The target is a DUF2949 domain-containing protein from Cyanophyceae.

Target sequence: MTIHTKQGGELQMSPSTYSRLIHFLQEDLSISAASLAVALRHREQDPGPLPMILWQYGLITLDQLEQIYDWMESA

Starting nanobody, numbered sequentially along the chain: QVQLVESGGGLVQPGGSLRLSCAASGFTSSNKVMGWFRQDPGKEREFVAALSLSRGWTAYADSVKGRFTISRDNAKNTLYLQMNNPKPEDTAVYYCARYSRSSTNPRATSAGYWGQGTQVTVSS

Modelled complex:
């Protein structure tokens, strides 16, 4: 299943903000490096926002997806 | 208690348009992600679109991107699916659904609540 998400400027980020997102995923949400690697591989084939890919492939819950969006909006 | 009631289904010609509505009652605070699914007889329910009521993100299946739009009206607690340029393969029963907070994917098995469905038929 392939899904597309709304493209918005709020989902674009600098390299430093991207690094902080990765740390948030690993430290606050306890997402493993292996799960992140899986998501990044899928993202290369089906480009999209990393949080949506994590949810699409079963790597986070919907509650965690909403927490990521909360973080991105305040970051 | 959450109740979901779909309406607006019917017969539509290819290239026309139709808007489905889902009246939701029992809406509570945050963490409501709702979606539209569809089902052909004898097949599994297929993801069509999702919307976060709290964050406003939307998601669409590849087969409907650019033709269908999910939206909501906060004043009426109503979720919509605007179906533009429908094709015969869009013929199905359409269901409104609410995802559970523990959902780990957009598939139908992640929905916690369902409406009764509304039939959409696209004919020439």
């Amino acid at each position: 299943m392939t899904i597309h998400t709304k493209q918005g400027g709020e989902l674009q980020m600098s390299p430093s903000t991207y690094s902080r997102l990765i740390h948030f995923l690993q430290e606050d949400l306890s997402i493993s490096a292996a799960s992140l690697a899986v998501a990044l591989r899928h993202r290369e084939q089906d480009p999209g926002p990393l949080p949506m890919i994590l949810w699409q492939y079963g790597l986070i819950t919907l509650d965690q997806l909403e927490q990521i969006y909360d973080w991105m909006e305040s970051a | 208690q959450v109740q979901l009631v779909e309406s607006g289904g019917g017969l539509v010609q290819p290239g026309g348009s139709l808007r489905l509505s889902c009246a939701a009652s029992g809406f509570t605070s945050s963490n409501k992600v709702m979606g539209w699914f569809r089902q052909d007889p004898g097949k599994e329910r297929e993801f069509v679109a999702a919307l976060s009521l709290s964050r406003g993100w939307t998601a669409y299946a590849d087969s409907v991107k650019g033709r269908f739009t999910i939206s909501r009206d906060n004043a009426k607690n109503t979720l919509y699916l605007q179906m533009n340029n429908p094709k015969p393969e869009d013929t199905a029963v359409y269901y409104c659904a609410r995802y559970s907070r523990s959902s780990t994917n957009p598939r139908a098995t992640s929905a916690g609540y369902w409406g009764q469905g509304t039939q959409v038929t696209v004919s020439s």

All structures and effects on binding described here are computed, not measured, and may be mistaken.

The first variant changes the binder's threonine 58 to serine, serine 103 to glycine and threonine 104 to asparagine. Thr58 pairs backbones with the target's Lys6, Ser103 hydrogen-bonds to target Trp55 and Leu62, and Thr104 lies against target Gly58 and Thr61. The set is predicted to be advantageous and becomes the template, the design on which further mutations are made. All three positions keep their backbone hydrogen bonds, and Ser58 adds a bond to the Lys6 backbone. Gly103 gives up serine's side-chain contacts, suggesting that the main chain matters most there, though no one mutation can be credited.

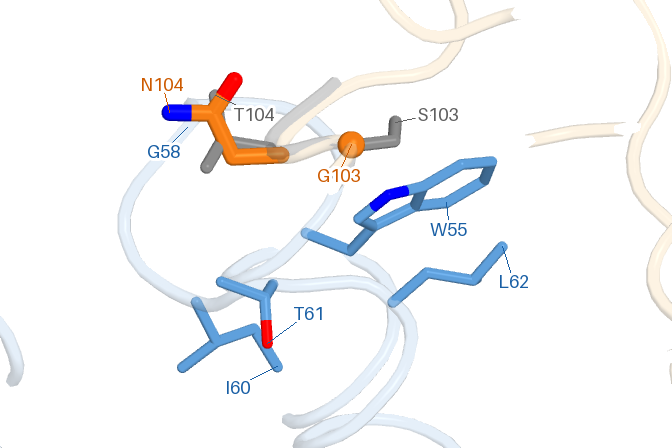
Threonine 104 to asparagine and serine 103 to glycine beside target Trp55, Gly58 and Leu62, with old side chains gray, new ones orange and target residues blue. The close-ups each come from a single predicted structure, whose polar contacts are dashed; the discussion ignores those that don't recur across predictions.

Next, glycine 103 to threonine is paired with proline 106 to phenylalanine. In CDR3, Gly103 bonds to the target's Trp55 and Leu62, while Pro106 rests on target Met1, Ile3, Trp55 and Gln56. This variant is far less likely to bind, by the model, and the template stays. No reliable complex emerges. Added bulk or the loss of proline's rigidity may disturb the loop.

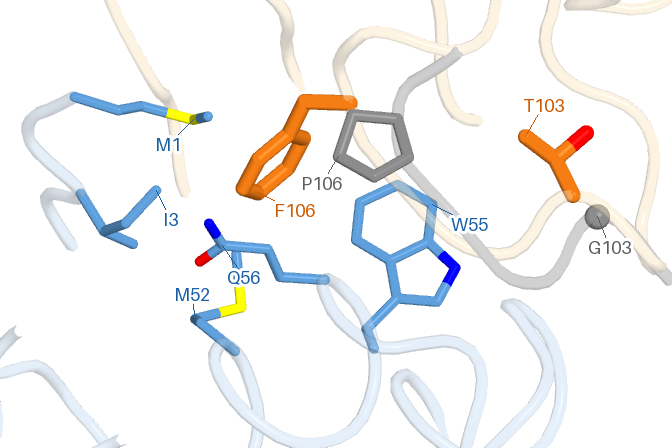
Proline 106 to phenylalanine and glycine 103 to threonine, with target Met1, Ile3, Trp55 and Gln56.

In CDR2, arginine 55 goes to histidine and alanine 59 to serine. Arg55 forms salt bridges with the target's Asp70 and Glu73 and lies along its Tyr69, whereas Ala59 only grazes the target. The pair is predicted to be advantageous and is carried forward. His55 hydrogen-bonds to the same acids and still meets Tyr69, so salt bridges appear dispensable here. Ser59 gains a hydrogen bond to target Gln56, and either change could account for the benefit.

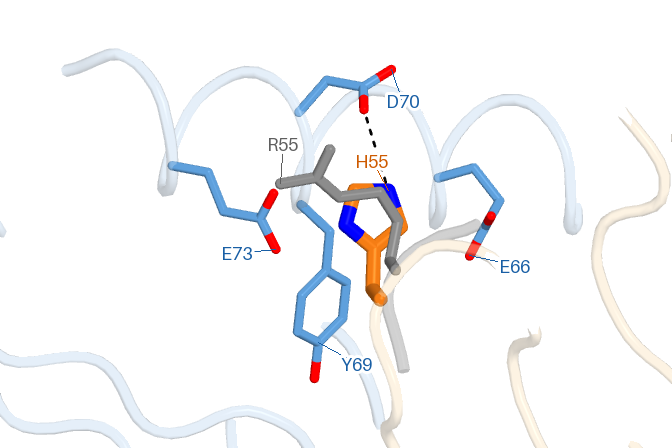
Arginine 55 to histidine, with target Glu66, Tyr69, Asp70 and Glu73.

Another variant takes glycine 103 to methionine and proline 106 to histidine. Gly103 has its backbone bonds to the target's Trp55 and Leu62, and Pro106 now sits on target Trp55 and Gln56. The prediction is that this is severely damaging, and it is dropped. Met103 keeps the backbone bonds but adds no contact, His106 loses Gln56, and the binder's Trp57 comes off target Leu62. Larger residues in this loop may loosen the neighboring hydrophobic packing.

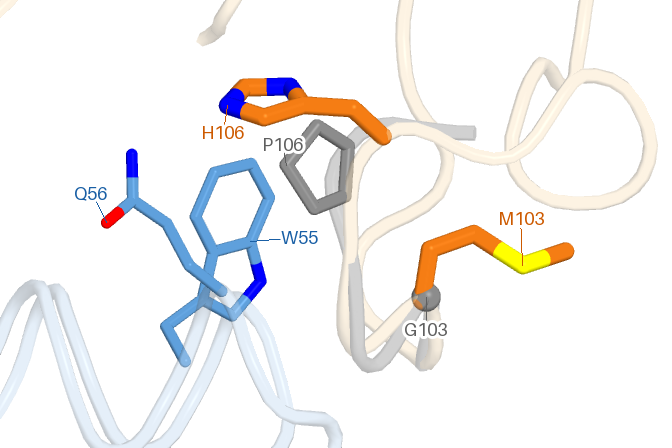
Glycine 103 to methionine and proline 106 to histidine, with target Trp55 and Gln56.

Serine 59 to lysine comes with arginine 101 to serine. Ser59 hydrogen-bonds to the target's Gln56, while Arg101 pairs its backbone with target Leu62 and Asp63 and forms a salt bridge with the latter. By the model, the result is more likely to bind, and it becomes the template. Lys59 keeps the bond to Gln56 and lays its long chain against that residue, and the binder's His55 gains contact with target Glu66. Ser101 retains the backbone pairing, which seems to matter more than the lost salt bridge.

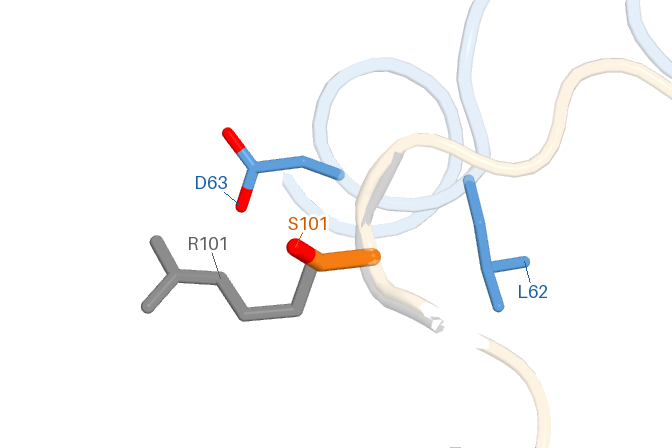
Arginine 101 to serine, with target Leu62 and Asp63.

Histidine 55 to tyrosine is then combined with glycine 103 to serine. His55 hydrogen-bonds to the target's Asp70, Glu73 and the backbone of Glu66, and Gly103 to target Trp55 and Leu62. These mutations are predicted to be damaging and are not kept. Ser103 preserves the backbone bonds, but Tyr55 leaves the acids for target Met52, Leu65 and Tyr69. The binder's Ser52 and Trp57 also lose their bonds to Glu66, so the new hydrophobic contact probably fails to repay the polar losses.

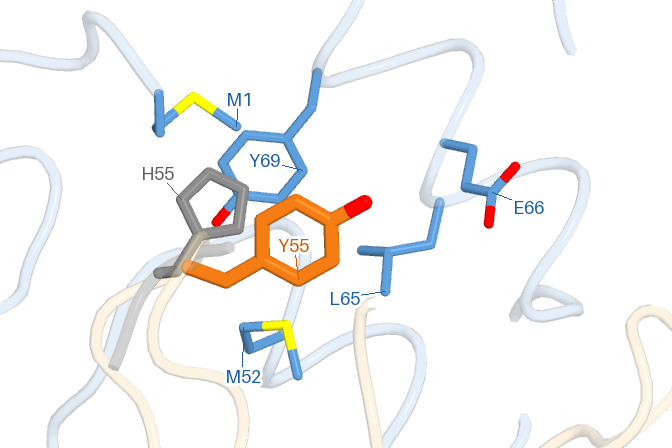
Histidine 55 to tyrosine, with the old binder laid onto the new pose and target Met52, Leu65, Glu66 and Tyr69 drawn.

The next mutations are tryptophan 57 to tyrosine and serine 102 to leucine. Trp57 covers the target's Met52, Trp55, Leu62, Leu65 and Tyr69 and hydrogen-bonds to its Glu66, while Ser102 just brushes target Thr61. The variant is much less likely to bind, by the model, and is set aside. Tyr57 still bonds to Glu66 but no longer reaches Trp55 or Leu62, and Leu102 gains nothing. A single ring may be too small for the patch that the indole fills.

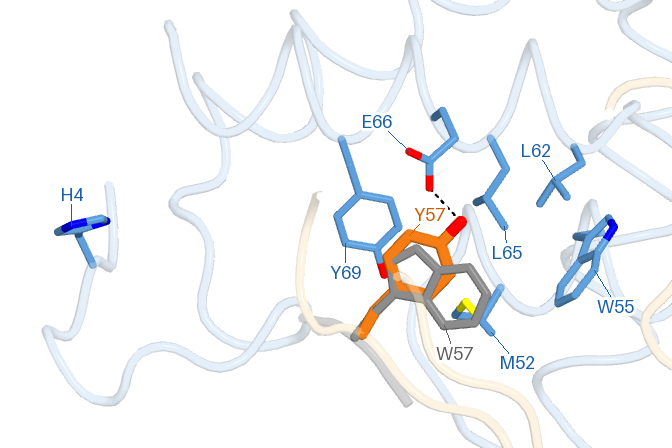
Tryptophan 57 to tyrosine, with target Met52, Trp55, Leu62, Leu65, Glu66 and Tyr69.

Valine 33 to leucine, asparagine 105 to serine and proline 106 to lysine are made together. Val33, in CDR1, touches the target's Leu62 and Glu66. Asn105 is in marginal contact with target Trp55 and Gln56, on which Pro106 rests. The combination is predicted to be highly damaging, leaving the template as it is. The model cannot place this binder with confidence, so no contacts explain the result, although crowding at 33 or a more flexible CDR3 is plausible.

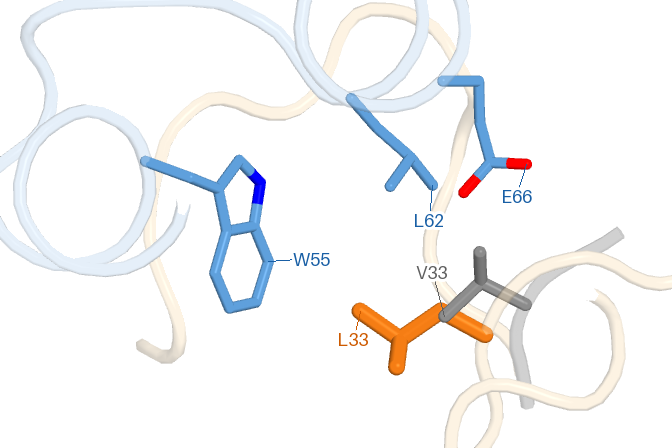
Valine 33 to leucine, with target Trp55, Leu62 and Glu66.

A further variant changes serine 52 to methionine and proline 106 to threonine. Ser52 hydrogen-bonds to the target's Glu66, and Pro106 contacts target Trp55 and Gln56. The model rates it less likely to bind, and it is not adopted. The binder shifts, with its new methionine against target Met52, Leu65 and Tyr69 and its Lys59 in a salt bridge with target Asp46. Meanwhile its His55 loses the bond to target Asp70, and Thr106 loses Gln56. Methionine cannot replace the hydroxyl's bond to Glu66, which may help set the binder's position.

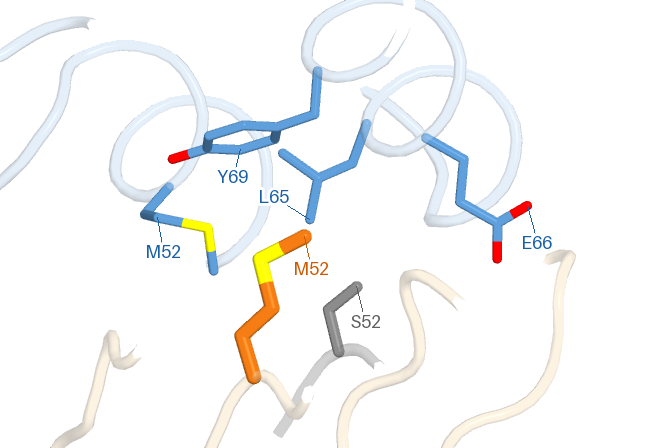
Serine 52 to methionine, with target Met52, Leu65, Glu66 and Tyr69.

Serine 29 to phenylalanine accompanies serine 101 to threonine. Ser29, in CDR1, has no lasting contact with the target, and Ser101 pairs backbones with target Leu62 and Asp63. This is predicted to be advantageous, giving a new template. Phe29 also stays clear of the target, and Thr101 keeps the same pairing. An unfavorable approach between the binder's Asp62 and the target's Asp46 disappears, but the mutated residues' own contacts do not explain the gain.

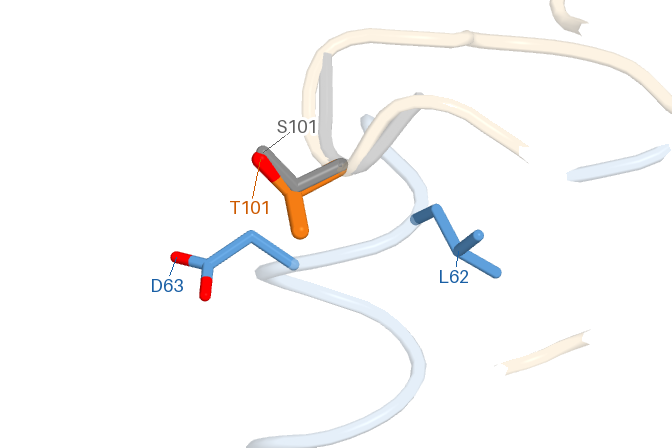
Serine 101 to threonine, with target Leu62 and Asp63.

Tryptophan 57 to leucine is tried with tyrosine 99 to aspartate and glycine 103 to asparagine. Trp57 spans the target's hydrophobic patch, Tyr99 leans on target Trp55 and Leu62, and Gly103 bonds to those same residues. Binding is far less likely, by the model, so the template holds. No dependable pose is found. Removing both aromatic rings and putting a charge beside nonpolar residues would be expected to weaken the core of the interface.

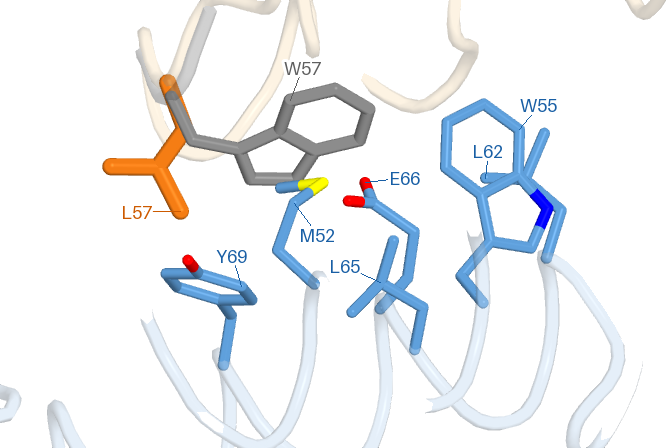
Tryptophan 57 to leucine, laid onto the template's pose, with target Met52, Trp55, Leu62, Leu65 and Tyr69.

Within CDR3, tyrosine 99 goes to asparagine, glycine 103 to serine and asparagine 104 to serine. Tyr99 and Gly103 both engage the target's Trp55 and Leu62, and Asn104 pairs backbones with target Gly58. The variant is predicted to be strongly damaging and is discarded. Its placement is uncertain. Since the starting design docks with serine at 103, the lost ring at 99 or the change at 104 is the likelier cause.

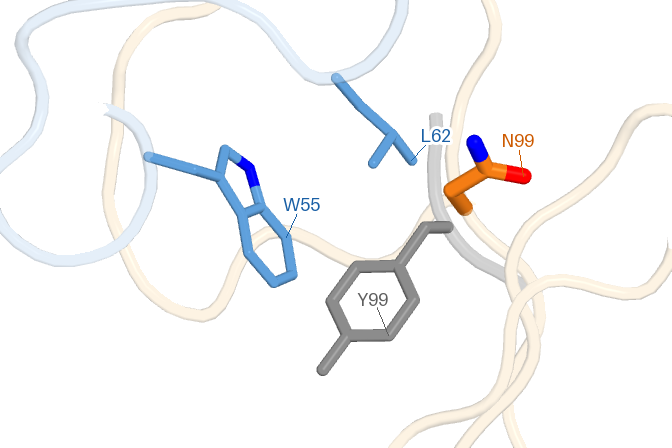
Tyrosine 99 to asparagine, laid onto the template's pose, with target Trp55 and Leu62.

Valine 33 to serine and tyrosine 99 to threonine alter two residues that meet at the target's Leu62, with Val33 also touching target Glu66 and Tyr99 target Trp55. The model makes this pair much less likely to bind, and it is not retained. There is no trustworthy complex to inspect, but smaller polar side chains would probably leave Leu62 poorly covered.

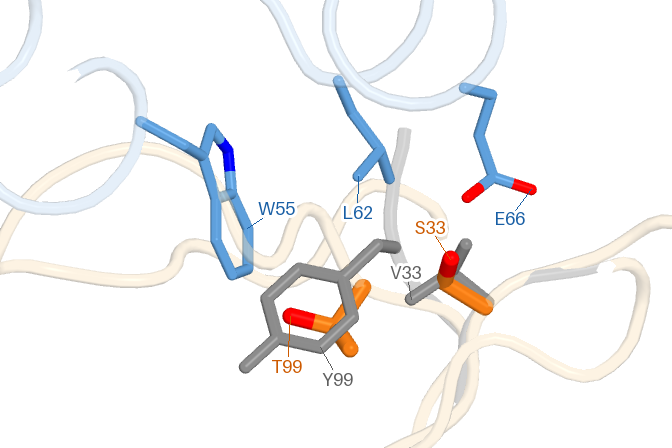
Valine 33 to serine and tyrosine 99 to threonine, laid onto the template's pose, with target Trp55, Leu62 and Glu66.

In CDR2, serine 54 to arginine joins tryptophan 57 to valine. Ser54 only skims the target's Glu66, whereas Trp57 bonds to it and covers the adjoining hydrophobic patch. The effect is predicted to be very damaging, and the template is unchanged. Arg54 forms a salt bridge with target Asp70, but Val57 reaches only target Met52 and Tyr69 and cannot bond to Glu66. A charge pair at the rim apparently does not make up for the missing indole.

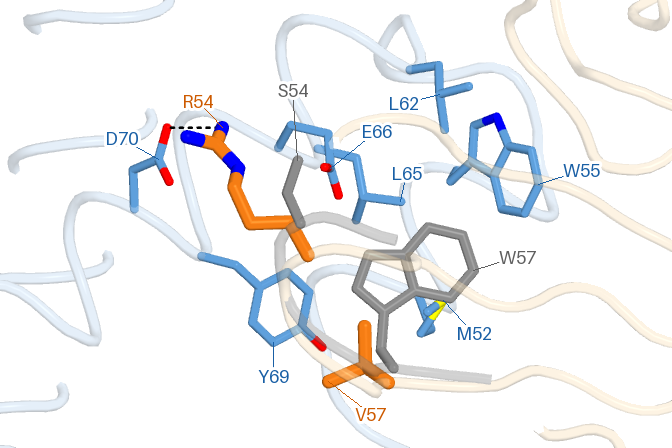
Tryptophan 57 to valine and serine 54 to arginine, with target Met52, Trp55, Leu62, Glu66, Tyr69 and Asp70.

Serine 52 to asparagine, serine 54 to tyrosine and tyrosine 99 to phenylalanine form another variant. Ser52 bonds to the target's Glu66, Ser54 lies at its edge, and Tyr99 contacts target Trp55 and Leu62. By the model, it is far less likely to bind, and it is left behind. The binder finds no convincing position. Larger residues may crowd Glu66, though a role for the hydroxyl of Tyr99 cannot be excluded.

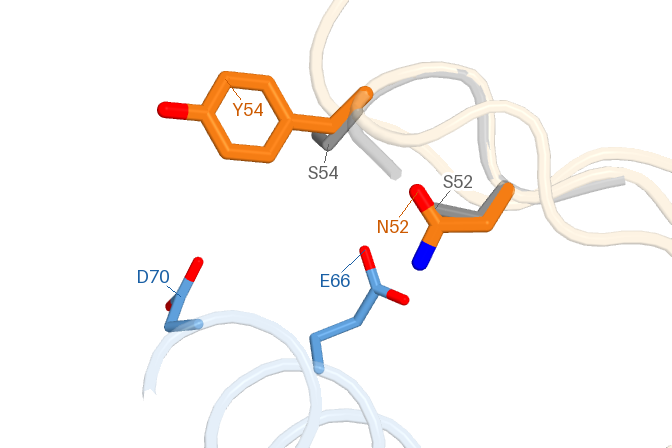
Serine 54 to tyrosine and serine 52 to asparagine, laid onto the template's pose, with target Glu66 and Asp70.

Histidine 55 to glycine is coupled with asparagine 104 to arginine. His55 bonds to the target's Glu66, Asp70 and Glu73, and Asn104 sits against target Gly58. The pair is predicted to be severely damaging and is rejected. With no credible pose the cause is open, but glycine offers the acids no side chain, and arginine may fit poorly against the target's loop.

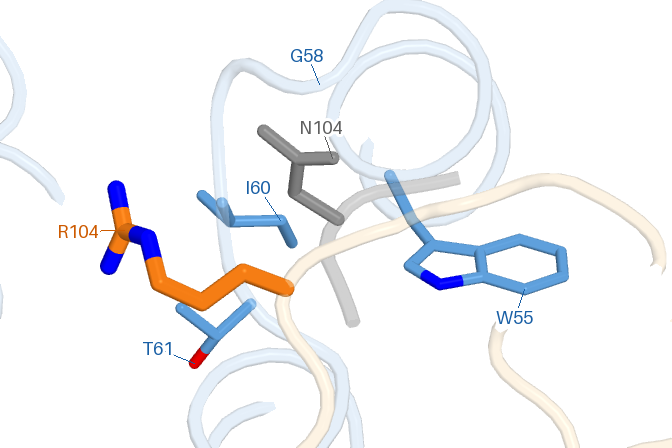
Asparagine 104 to arginine, with target Trp55, Gly58, Ile60 and Thr61.

Valine 33 to phenylalanine, threonine 101 to phenylalanine and proline 106 to leucine come next. Val33 touches the target's Leu62 and Glu66, Thr101 pairs with the backbone of target Leu62 and Asp63, and Pro106 rests on target Trp55 and Gln56. This variant is much less likely to bind, by the model, and the template stands. Phe33 spreads over target Met52, Trp55, Leu62 and Leu65, Phe101 adds contact with Leu62, and Leu106 keeps proline's partners. However, the binder's Ser52 loses its bond to Glu66 and its His55 the bond to target Asp70, suggesting that the bulk displaces CDR2.

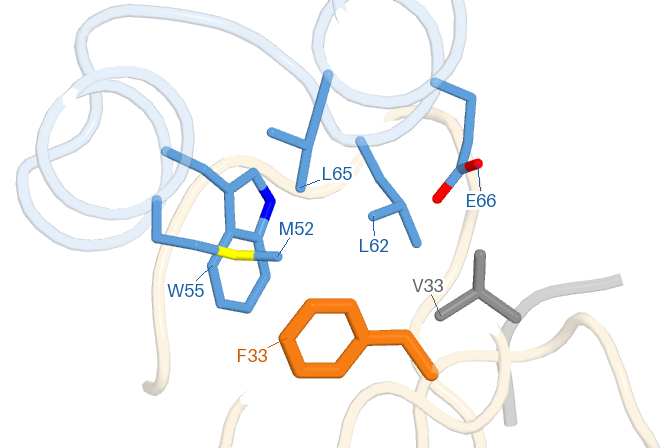
Valine 33 to phenylalanine, with target Met52, Trp55, Leu62, Leu65 and Glu66.

Valine 33 to isoleucine is made alongside serine 52 to isoleucine and serine 102 to alanine. Val33 and Ser52 both contact the target's Glu66, and Ser102 hardly reaches target Thr61. The set is predicted to be highly damaging and goes no further. The model settles on no clear arrangement. Two isoleucines could hem in the carboxylate of Glu66 while depriving it of a hydrogen-bond partner.

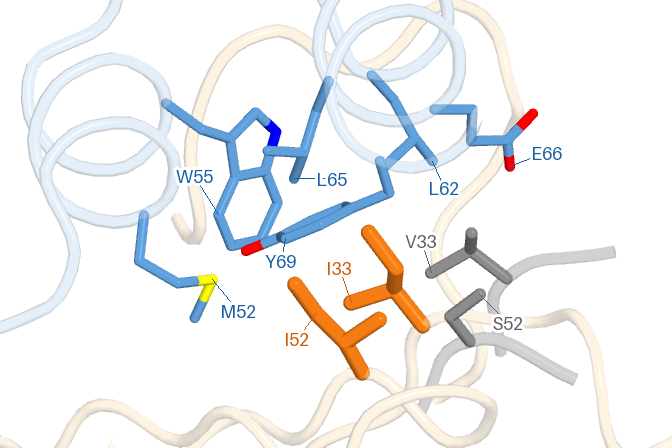
Valine 33 to isoleucine and serine 52 to isoleucine, with target Leu62, Leu65 and Glu66.

Lysine 59 to arginine is combined with proline 106 to arginine. Both original residues contact the target's Gln56, with Lys59 also touching target Met52 and Pro106 target Trp55. Binding becomes far less likely, by the model, and neither mutation is kept. Arg59 retains only Met52 and Arg106 only Trp55. Gln56 thus loses both partners, perhaps because two bulky, like-charged groups cannot share the space around it.

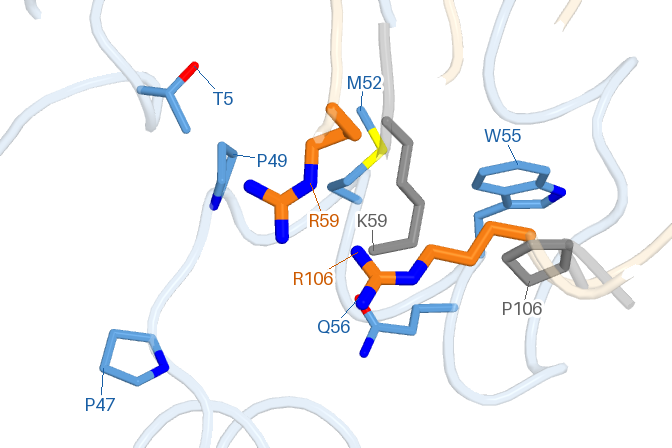
Lysine 59 to arginine and proline 106 to arginine, with target Met52, Trp55 and Gln56.

The best design overall is the template, which differs from the start by carrying Phe29, His55, Ser58, Lys59, Thr101, Gly103 and Asn104. Its interface is modelled with confidence, and it is predicted to be far more likely to bind than the starting nanobody.

Final sequence: QVQLVESGGGLVQPGGSLRLSCAASGFTFSNKVMGWFRQDPGKEREFVAALSLSHGWSKYADSVKGRFTISRDNAKNTLYLQMNNPKPEDTAVYYCARYSTSGNNPRATSAGYWGQGTQVTVSS

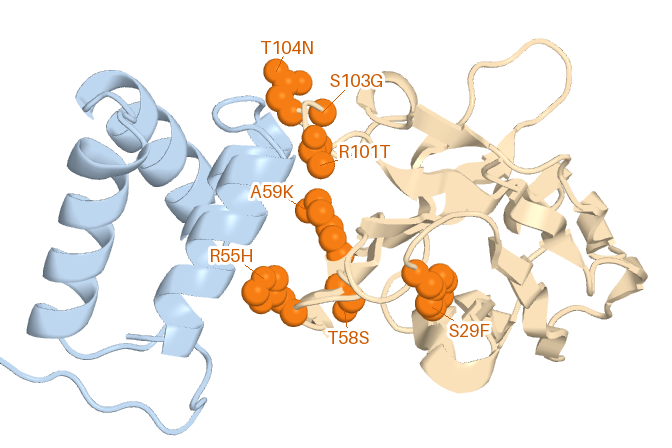
The final complex, with the target pale blue, the binder pale orange and side chains that differ from the start as orange spheres.

The predictions favor a binder that covers the target's helical patch of Met52, Trp55, Leu62, Leu65 and Tyr69 with tryptophan at 57, supported by tyrosine at 99 and a compact valine at 33. They also favor polar partners for the adjacent acids: a small serine at 52 and the indole of Trp57 for target Glu66, and histidine at 55 for target Asp70 and Glu73. Lysine at 59 and proline at 106 suit target Gln56. CDR3 binds largely through its backbone, with threonine at 101, glycine at 103 and asparagine at 104 pairing with target Asp63, Leu62 and Gly58.

The changes to avoid, by the model, are shrinking the aromatics at 57 and 99, replacing Pro106, and adding bulk at 33, 52 or 103. Extra salt bridges or hydrophobic contacts do not appear to pay when they come at the cost of the hydrogen bonds to the target's Glu66 and Asp70. Because every variant combines mutations, these preferences are inferred from patterns across variants.